# Fitting an antibody to an acidic DUF1292 protein

The DUF1292 domain-containing protein from Bacillota poses a mixed chemical problem. It is rich in aspartate and glutamate, yet leucines and phenylalanines lie among those acids. A binder has to cover the greasy groups without leaving nearby charges stripped of water and unpaired.

Target sequence: MKEDYGNDFVTIIDDEGNEFELELLDTIDYNGESYAAFLPTDMDEDDPDYGLILLNIVTDENGDELYESIDDDEKLEQVHQMFLTIFEAEADDEE

Starting antibody Fv: VH: QVQLVQSGAEVKKPGSSVKVSCKASGGTFSNSLFSWVRQAPGQGLEWMGGILAFSGTANYAQKFQGRVTITADESTSTAYMELSSLRSEDTAVYYCARFDLWKLIRFFWGQGTLVTVSS VL: DIVMTQSPDSLAVSLGERATINCKSSQSLSQRSRLPHYFAWYQQKPGQPPKLLIYWTSRRASGVPDRFSGSGSGTDFTLTISSLQAEDVAVYYCQQMRGIRVTFGQGTKVEIK

Predicted complex (target, then binder):
């Protein structure tokens, strides 16, 4: 078994102890910060909460990477816009 | 809730142009990638080009480069495809398809627009 | 442009039997880490737009029966219908997307033997 694309799965536990399995799509570095884009694995596509999940990648005091919510709505919009520009870059470069 | 409604069928003469509209409802228009795909009778699906609604950035298949123009108008929630210098082999059903870049699930397809180029 | 080549071009399968359709891309769909490579399977019946079956290689779309499954990676992708039903007679297309650009396979016609 050589190629296992989309197998970068992460389990996130919310403040209530609920587990969510997410599939990693991509990571983005911007202004010295790192972000990750995920899709839920077990949510119905018709669920109004279904969609791209954007998280901050931070390093704890032990050097381990963690995923952290982006609680500031303004920041979340900025990260979302940044993610969208990746589609433009690939369109220009992949011709 | 997402719906795409295309303009009606057209009959065109060779050498003319056609502009097909695609009215979108539901979702957030600026989060959309609109794609245009055609299908000639008895043939497969052929991608013509697409546009990112938020920036107006468009990209076209090589085959159609120079003949096709794709635009998006947020104020009317409508995407357009214009094909010029029509030939009889351009007779096809033309589909618009919308991909929500926030959801990343699927293209939603319009009902299709038959364009007939009569020689 | 990434070329998507399906095999076979047509396929006749007895009711209740397994149908397998392959799609091969001219480039690996996973060589770039900075942009997702979307891969999907569609079903199309005469006079209708394409209907999504599988998105992101293996995720079944809402309302699609469990007998449809998708798998694959790199350049080789497969759509499987585990037990062919009469309503599955159609043409099937694979599709890749990277950025704005999309390509489709040439299609595979599935018929009942």
């Amino acid at each position: 078994m050589k190629e296992d694309y989309g197998n970068d799965f992460v389990t996130i536990i919310d403040d209530e102890g609920n587990e969510f399995e997410l599939e990693l799509l991509d990571t983005i570095d911007y202004n010295g910060e790192s972000y990750a884009a995920f899709l839920p694995t077990d949510m119905d596509e018709d669920d109004p909460d279904y969609g791209l999940i954007l998280l901050n990648i931070v390093t704890d005091e032990n050097g381990d990477e963690l995923y952290e919510s982006i609680d500031d709505d303004e920041k979340l919009e900025q990260v979302h816009q940044m993610f969208l520009t990746i589609f433009e870059a690939e369109a220009d470069d992949e011709e | 809730q997402v719906q795409l409604v295309q303009s009606g069928a057209e009959v065109k003469k060779p050498g003319s142009s056609v502009k097909v509209s695609c009215k979108a409802s539901g979702g957030t228009f600026s989060n959309s990638l609109f794609s245009w795909v055609r299908q000639a009778p008895g043939q497969g699906l052929e991608w013509m080009g697409g546009i990112l609604a938020f920036s107006g950035t468009a990209n076209y298949a090589q085959k159609f480069q120079g003949r096709v123009t794709i635009t998006a108008d947020e104020s009317t929630s409508t995407a357009y495809m214009e094909l010029s210098s029509l030939r009889s082999e351009d007779t096809a059903v033309y589909y618009c398809a919308r991909f929500d870049l926030w959801k990343l699930i699927r293209f939603f397809w319009g009902q299709g627009t038959l364009v007939t180029v009569s020689s | 442009d990434i070329v998507m080549t399906q095999s076979p071009d047509s396929l006749a399968v007895s009711l209740g039997e397994r149908a397998t359709i392959n799609c091969k891309s001219s480039q690996s769909l996973s060589q770039r880490s900075r942009l997702p490579h979307y891969f999907a399977w569609y079903q199309q019946k005469p006079g209708q737009p394409p209907k999504l079956l599988i998105y992101w290689t293996s995720r079944r779309a809402s309302g699609v029966p469990d007998r449809f499954s998708g798998s694959g990676s790199g350049t080789d992708f497969t759509l499987t219908i585990s037990s062919l039903q009469a309503e599955d007679v159609a043409v099937y297309y694979c599709q890749q997307m990277r950025g704005i650009r999309v390509t489709f396979g040439q299609g595979t016609k599935v018929e009942i033997k």

All structures and binding outcomes here come from computation, and none is measured. Numbering runs sequentially along each chain rather than by an antibody scheme. Binder residues are labelled heavy or light, and all others belong to the target. Each mutant builds on the current lead, initially the starting design.

## The target's helix and its flanks

Relative to the current lead, light L35D + Y55M weakens the predicted interaction. Light Leu35 normally rests against Ile86 and Phe87, and light Tyr55 hydrogen-bonds to Glu45, but the mutant cannot be placed reliably. An acid beside greasy residues and a missing hydroxyl are both plausible causes.

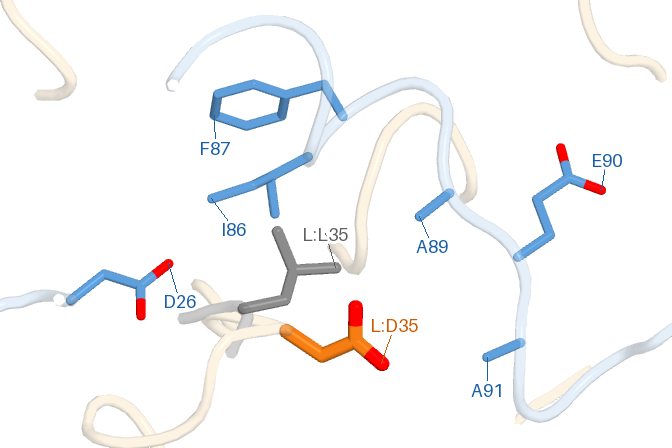
Light L35D near target Ile86, Phe87 and Glu90, with the old side chain gray, the new one orange and target residues blue. Each close-up shows one of several predicted models, with close polar atoms joined by dashes; the text goes by what most predictions agree on, which may be fewer bonds.

The heavy N59Y form is predicted to perform on a par with the current lead. Asparagine only grazes Ala91, whereas tyrosine lies against it and hydrogen-bonds to Asp92. The added contacts bring no clear benefit, and the swap is dropped.

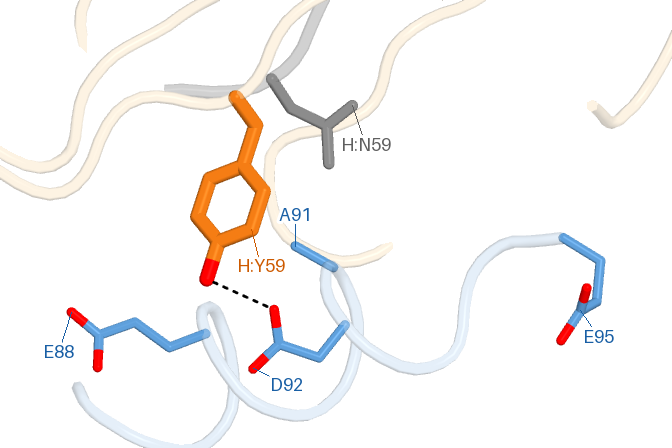
Heavy N59Y beside target Ala91 and Asp92.

Light S33I + P36Q is expected to bind about as well as the current lead, which stays. Light position 33 still just skims Asp26, while the new glutamine reaches Ile86. The pose shifts and contacts with Tyr50 are lost, perhaps cancelling any gain.

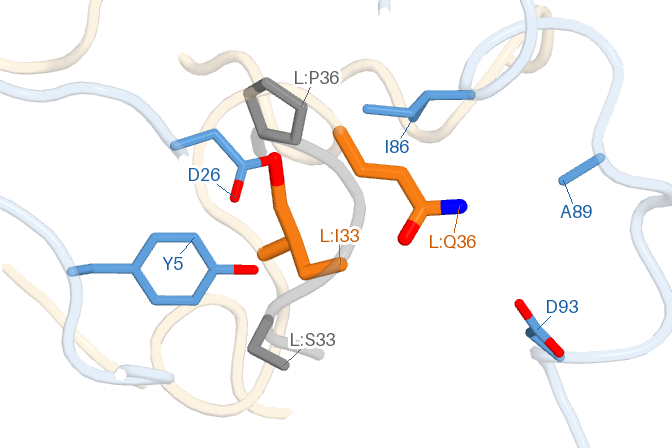
Light S33I + P36Q near target Asp26 and Ile86, with the old binder overlaid on the new pose.

## The heavy CDR3 and its surroundings

Under heavy L52V + W102R, the modelled interface becomes neither stronger nor weaker, so neither swap is kept. The shorter valine loses contact with Phe87. Arginine gives up tryptophan's backbone hydrogen bond to target Leu52 but pairs with Glu77 and bonds to His80, which may compensate.

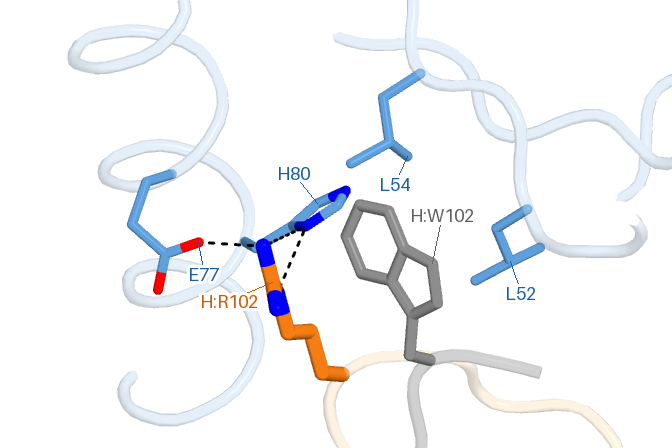
Heavy W102R among target Leu52, Glu77 and His80.

Compared with the current lead, heavy L101V leaves predicted binding about the same and is set aside. Valine touches Leu84 and Phe87 just as leucine does, suggesting that this patch tolerates a smaller hydrophobic group.

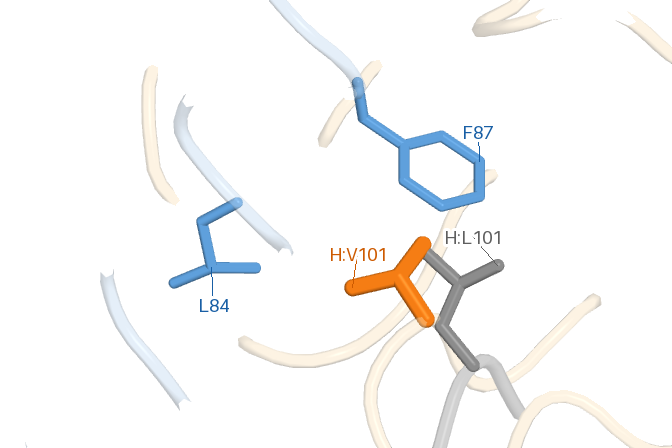
Heavy L101V beside target Leu84 and Phe87.

The light S62A form is computed to match the current lead, without replacing it. The hydrogen bond to Glu45 comes from the binder's backbone, so it survives removal of the serine hydroxyl.

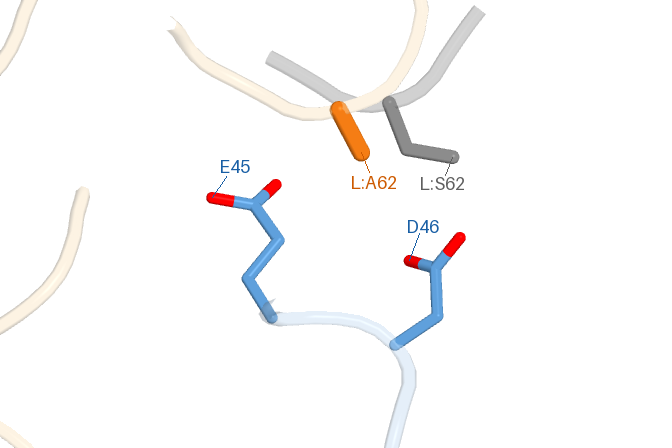
Light S62A near target Glu45 and Asp46.

Heavy W102I + I105F is predicted to be a poorer binder than the current lead. The original tryptophan sits against His80, and the original isoleucine against Glu45 and Tyr50, but the mutant yields no trustworthy arrangement. Either losing one ring or crowding in another could be responsible.

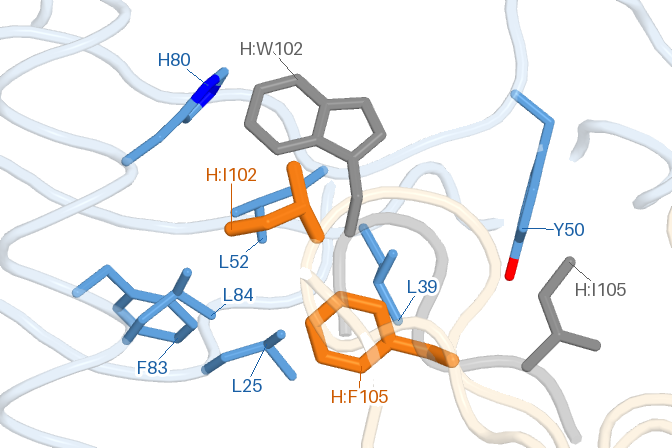
Heavy W102I + I105F with target Tyr50, Leu52 and His80.

## The light CDR1 and the helix face

Under light L35W + T57I, the interface is expected to strengthen, and this mutant becomes the current lead. Where leucine meets Ile86 and Phe87, tryptophan spans Leu25, Asp26, Phe83 and Phe87, bridging a strand and a helix. Light position 57 has no lasting target contact before or after. The broad ring is therefore the likelier cause, though the swaps are not tested separately.

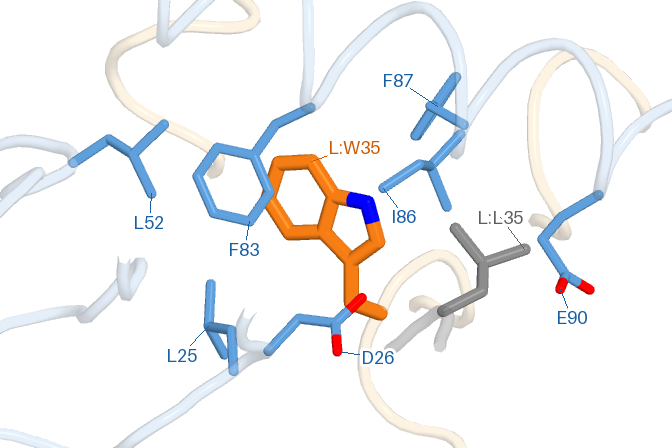
Light L35W among target Leu25, Asp26, Phe83 and Phe87.

Relative to the current lead, heavy S55D + N59E makes the computed interaction neither stronger nor weaker, and is left behind. A hydrogen bond to Glu88 disappears, and the new acids sit near Glu88 and Asp92. Surrounding water may soften the repulsion, or closer packing against Ala91 may offset it.

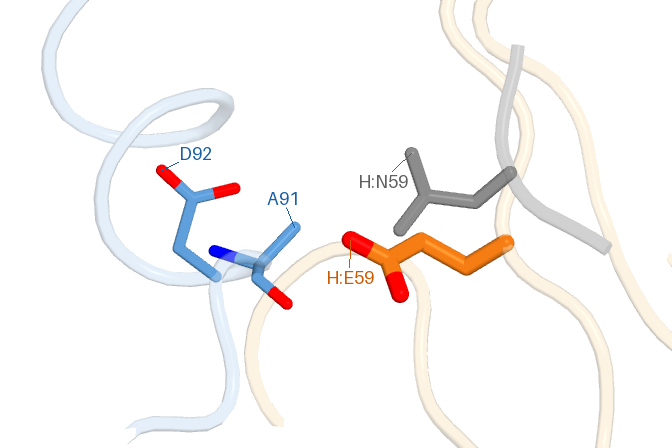
Heavy N59E beside target Ala91 and Asp92.

The heavy N31V form is predicted to perform worse than the current lead. Asparagine merely brushes His80, and valine finds no stable partner. However, the pose moves: heavy Leu101 loses its backbone bond to His80, and heavy Trp102 leaves Leu54 and Leu76. The asparagine may help position the neighbouring loop.

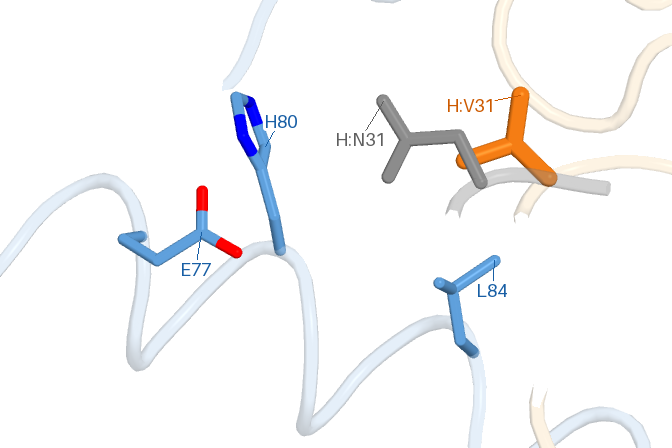
Heavy N31V near target Glu77, His80 and Leu84.

Heavy S55G + light I100T is predicted to bind less well than the current lead. Glycine removes the hydrogen bond to Glu88, while threonine contacts Phe87 in place of isoleucine's Ala91. The earlier aspartate mutant loses that bond without a net penalty, so glycine's flexibility or threonine's polarity may matter more.

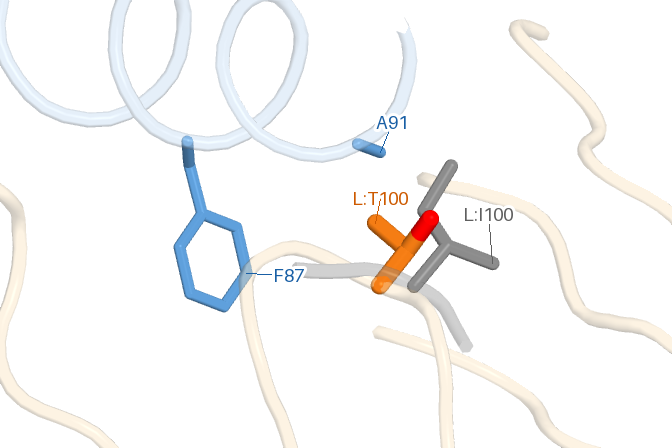
Light I100T beside target Phe87 and Ala91.

Under heavy L101M, the modelled interface becomes stronger, and the swap joins the current lead. Methionine keeps leucine's backbone bond to His80 and its packing against Leu84 and Phe87. Nearby, heavy Leu33 gains contact with Phe87, and heavy Phe54 with Gln81. A flexible, unbranched chain may settle against the helix better than leucine or valine.

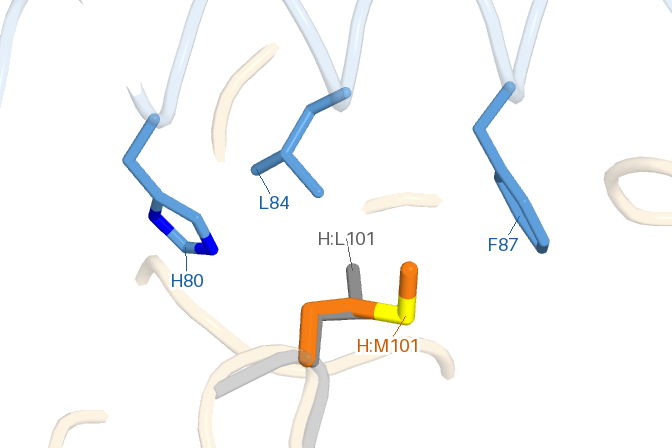
Heavy L101M with target His80, Leu84 and Phe87.

## The acidic loop

Compared with the current lead, light Y55V weakens the predicted interaction. This framework tyrosine lies against Glu45 and hydrogen-bonds to it, whereas valine scarcely reaches it. Heavy Arg106 also loses its salt bridge to Glu45, and light Ser62 its backbone bond, suggesting that the tyrosine supports a wider polar network.

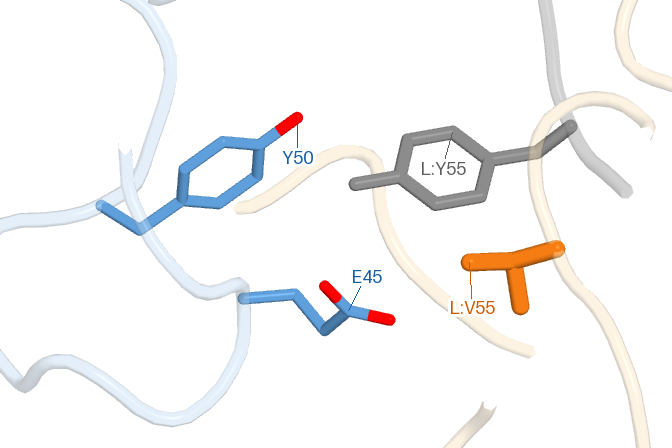
Light Y55V near target Glu45 and Tyr50.

The heavy I105V form is computed to outperform the current lead and takes its place. Valine retains isoleucine's contacts with Glu45 and Tyr50, and none is gained elsewhere, so the contacts do not explain the improvement.

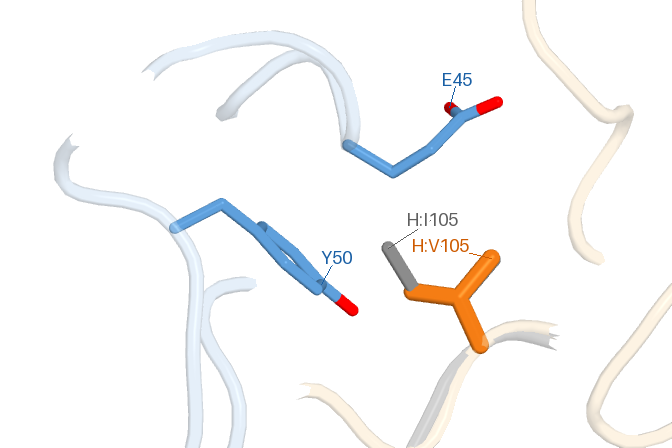
Heavy I105V beside target Glu45 and Tyr50.

## Around the rim

Heavy F54L is modelled as level with the current lead and is not carried forward. Leucine keeps phenylalanine's contact with Gln81 but loses Leu84. Heavy Leu52 meanwhile picks up Phe87, possibly balancing the loss.

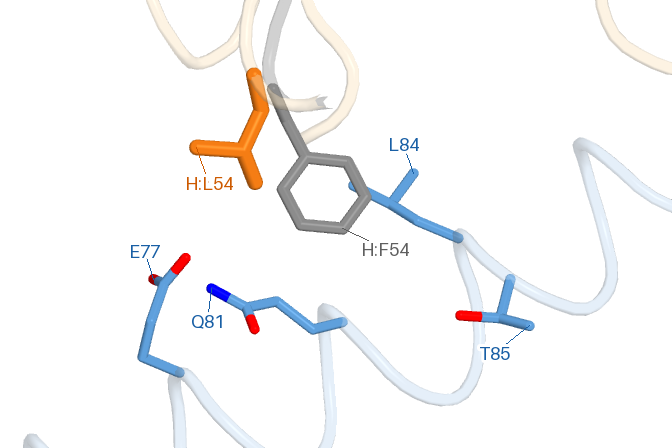
Heavy F54L near target Gln81 and Leu84.

Under light P36A + R101H, the interface is expected to grow stronger, and both swaps enter the current lead. Alanine meets Glu90 instead of proline's Leu25, while histidine largely gives up arginine's contact with Ala91. New hydrogen bonds link light Ser33 to Asp26 and heavy Lys103 to the Pro48 backbone. Removing proline may let the light CDR1 resettle, but neither swap can be credited alone.

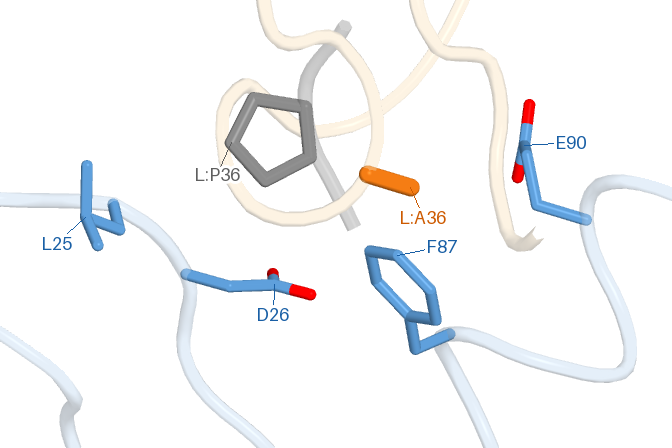
Light P36A among target Leu25, Asp26, Phe87 and Glu90.

Relative to the current lead, light A61L makes predicted binding neither stronger nor weaker, and is dropped. Leucine presses against Glu45, which alanine hardly reaches, but heavy Arg106 loses its salt bridge there. It looks like an even trade.

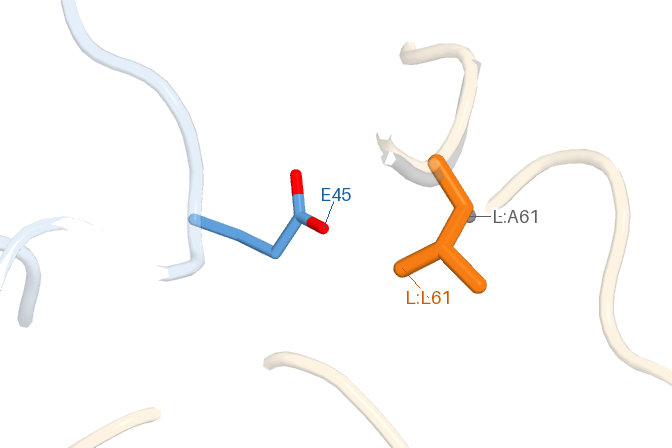
Light A61L beside target Glu45.

## What this surface wants

The best design carries heavy L101M + I105V and light L35W + P36A + T57I + R101H. It is predicted to bind far better than the start, with a confidently modelled interface.

Final sequence: VH: QVQLVQSGAEVKKPGSSVKVSCKASGGTFSNSLFSWVRQAPGQGLEWMGGILAFSGTANYAQKFQGRVTITADESTSTAYMELSSLRSEDTAVYYCARFDMWKLVRFFWGQGTLVTVSS VL: DIVMTQSPDSLAVSLGERATINCKSSQSLSQRSRWAHYFAWYQQKPGQPPKLLIYWISRRASGVPDRFSGSGSGTDFTLTISSLQAEDVAVYYCQQMRGIHVTFGQGTKVEIK

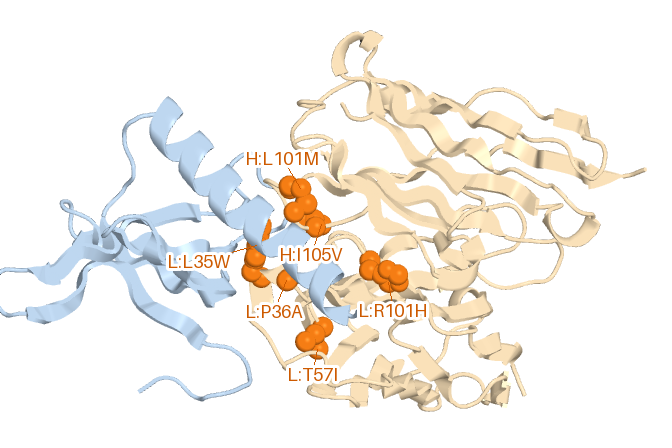
The final complex, with the target pale blue, the binder pale orange and side chains that differ from the start as orange spheres.

The predictions favor a hydrophobic centre: tryptophan at light 35 between Leu25 and the helix phenylalanines, methionine at heavy 101 over Leu84 and Phe87, and compact valine at heavy 105 against Tyr50. Heavy Trp102 holds target Leu52 and His80, although a mutant with arginine there does about as well.

Around that centre, they favor partners for the acids. Light Tyr55 and heavy Arg106 attend to Glu45, light Arg34 and light Arg59 pair with Glu23, and light Arg32 pairs with Glu90 and Asp93. A small alanine at light 36 fits beside Glu90.

They argue against valine in place of light Tyr55 or heavy Asn31. Paired swaps also cast suspicion, less firmly, on an acid at light 35, isoleucine at heavy 102 with phenylalanine at heavy 105, and glycine at heavy 55 with threonine at light 100. Simply adding contact at the rim, as at heavy 59 or light 61, brings no predicted gain.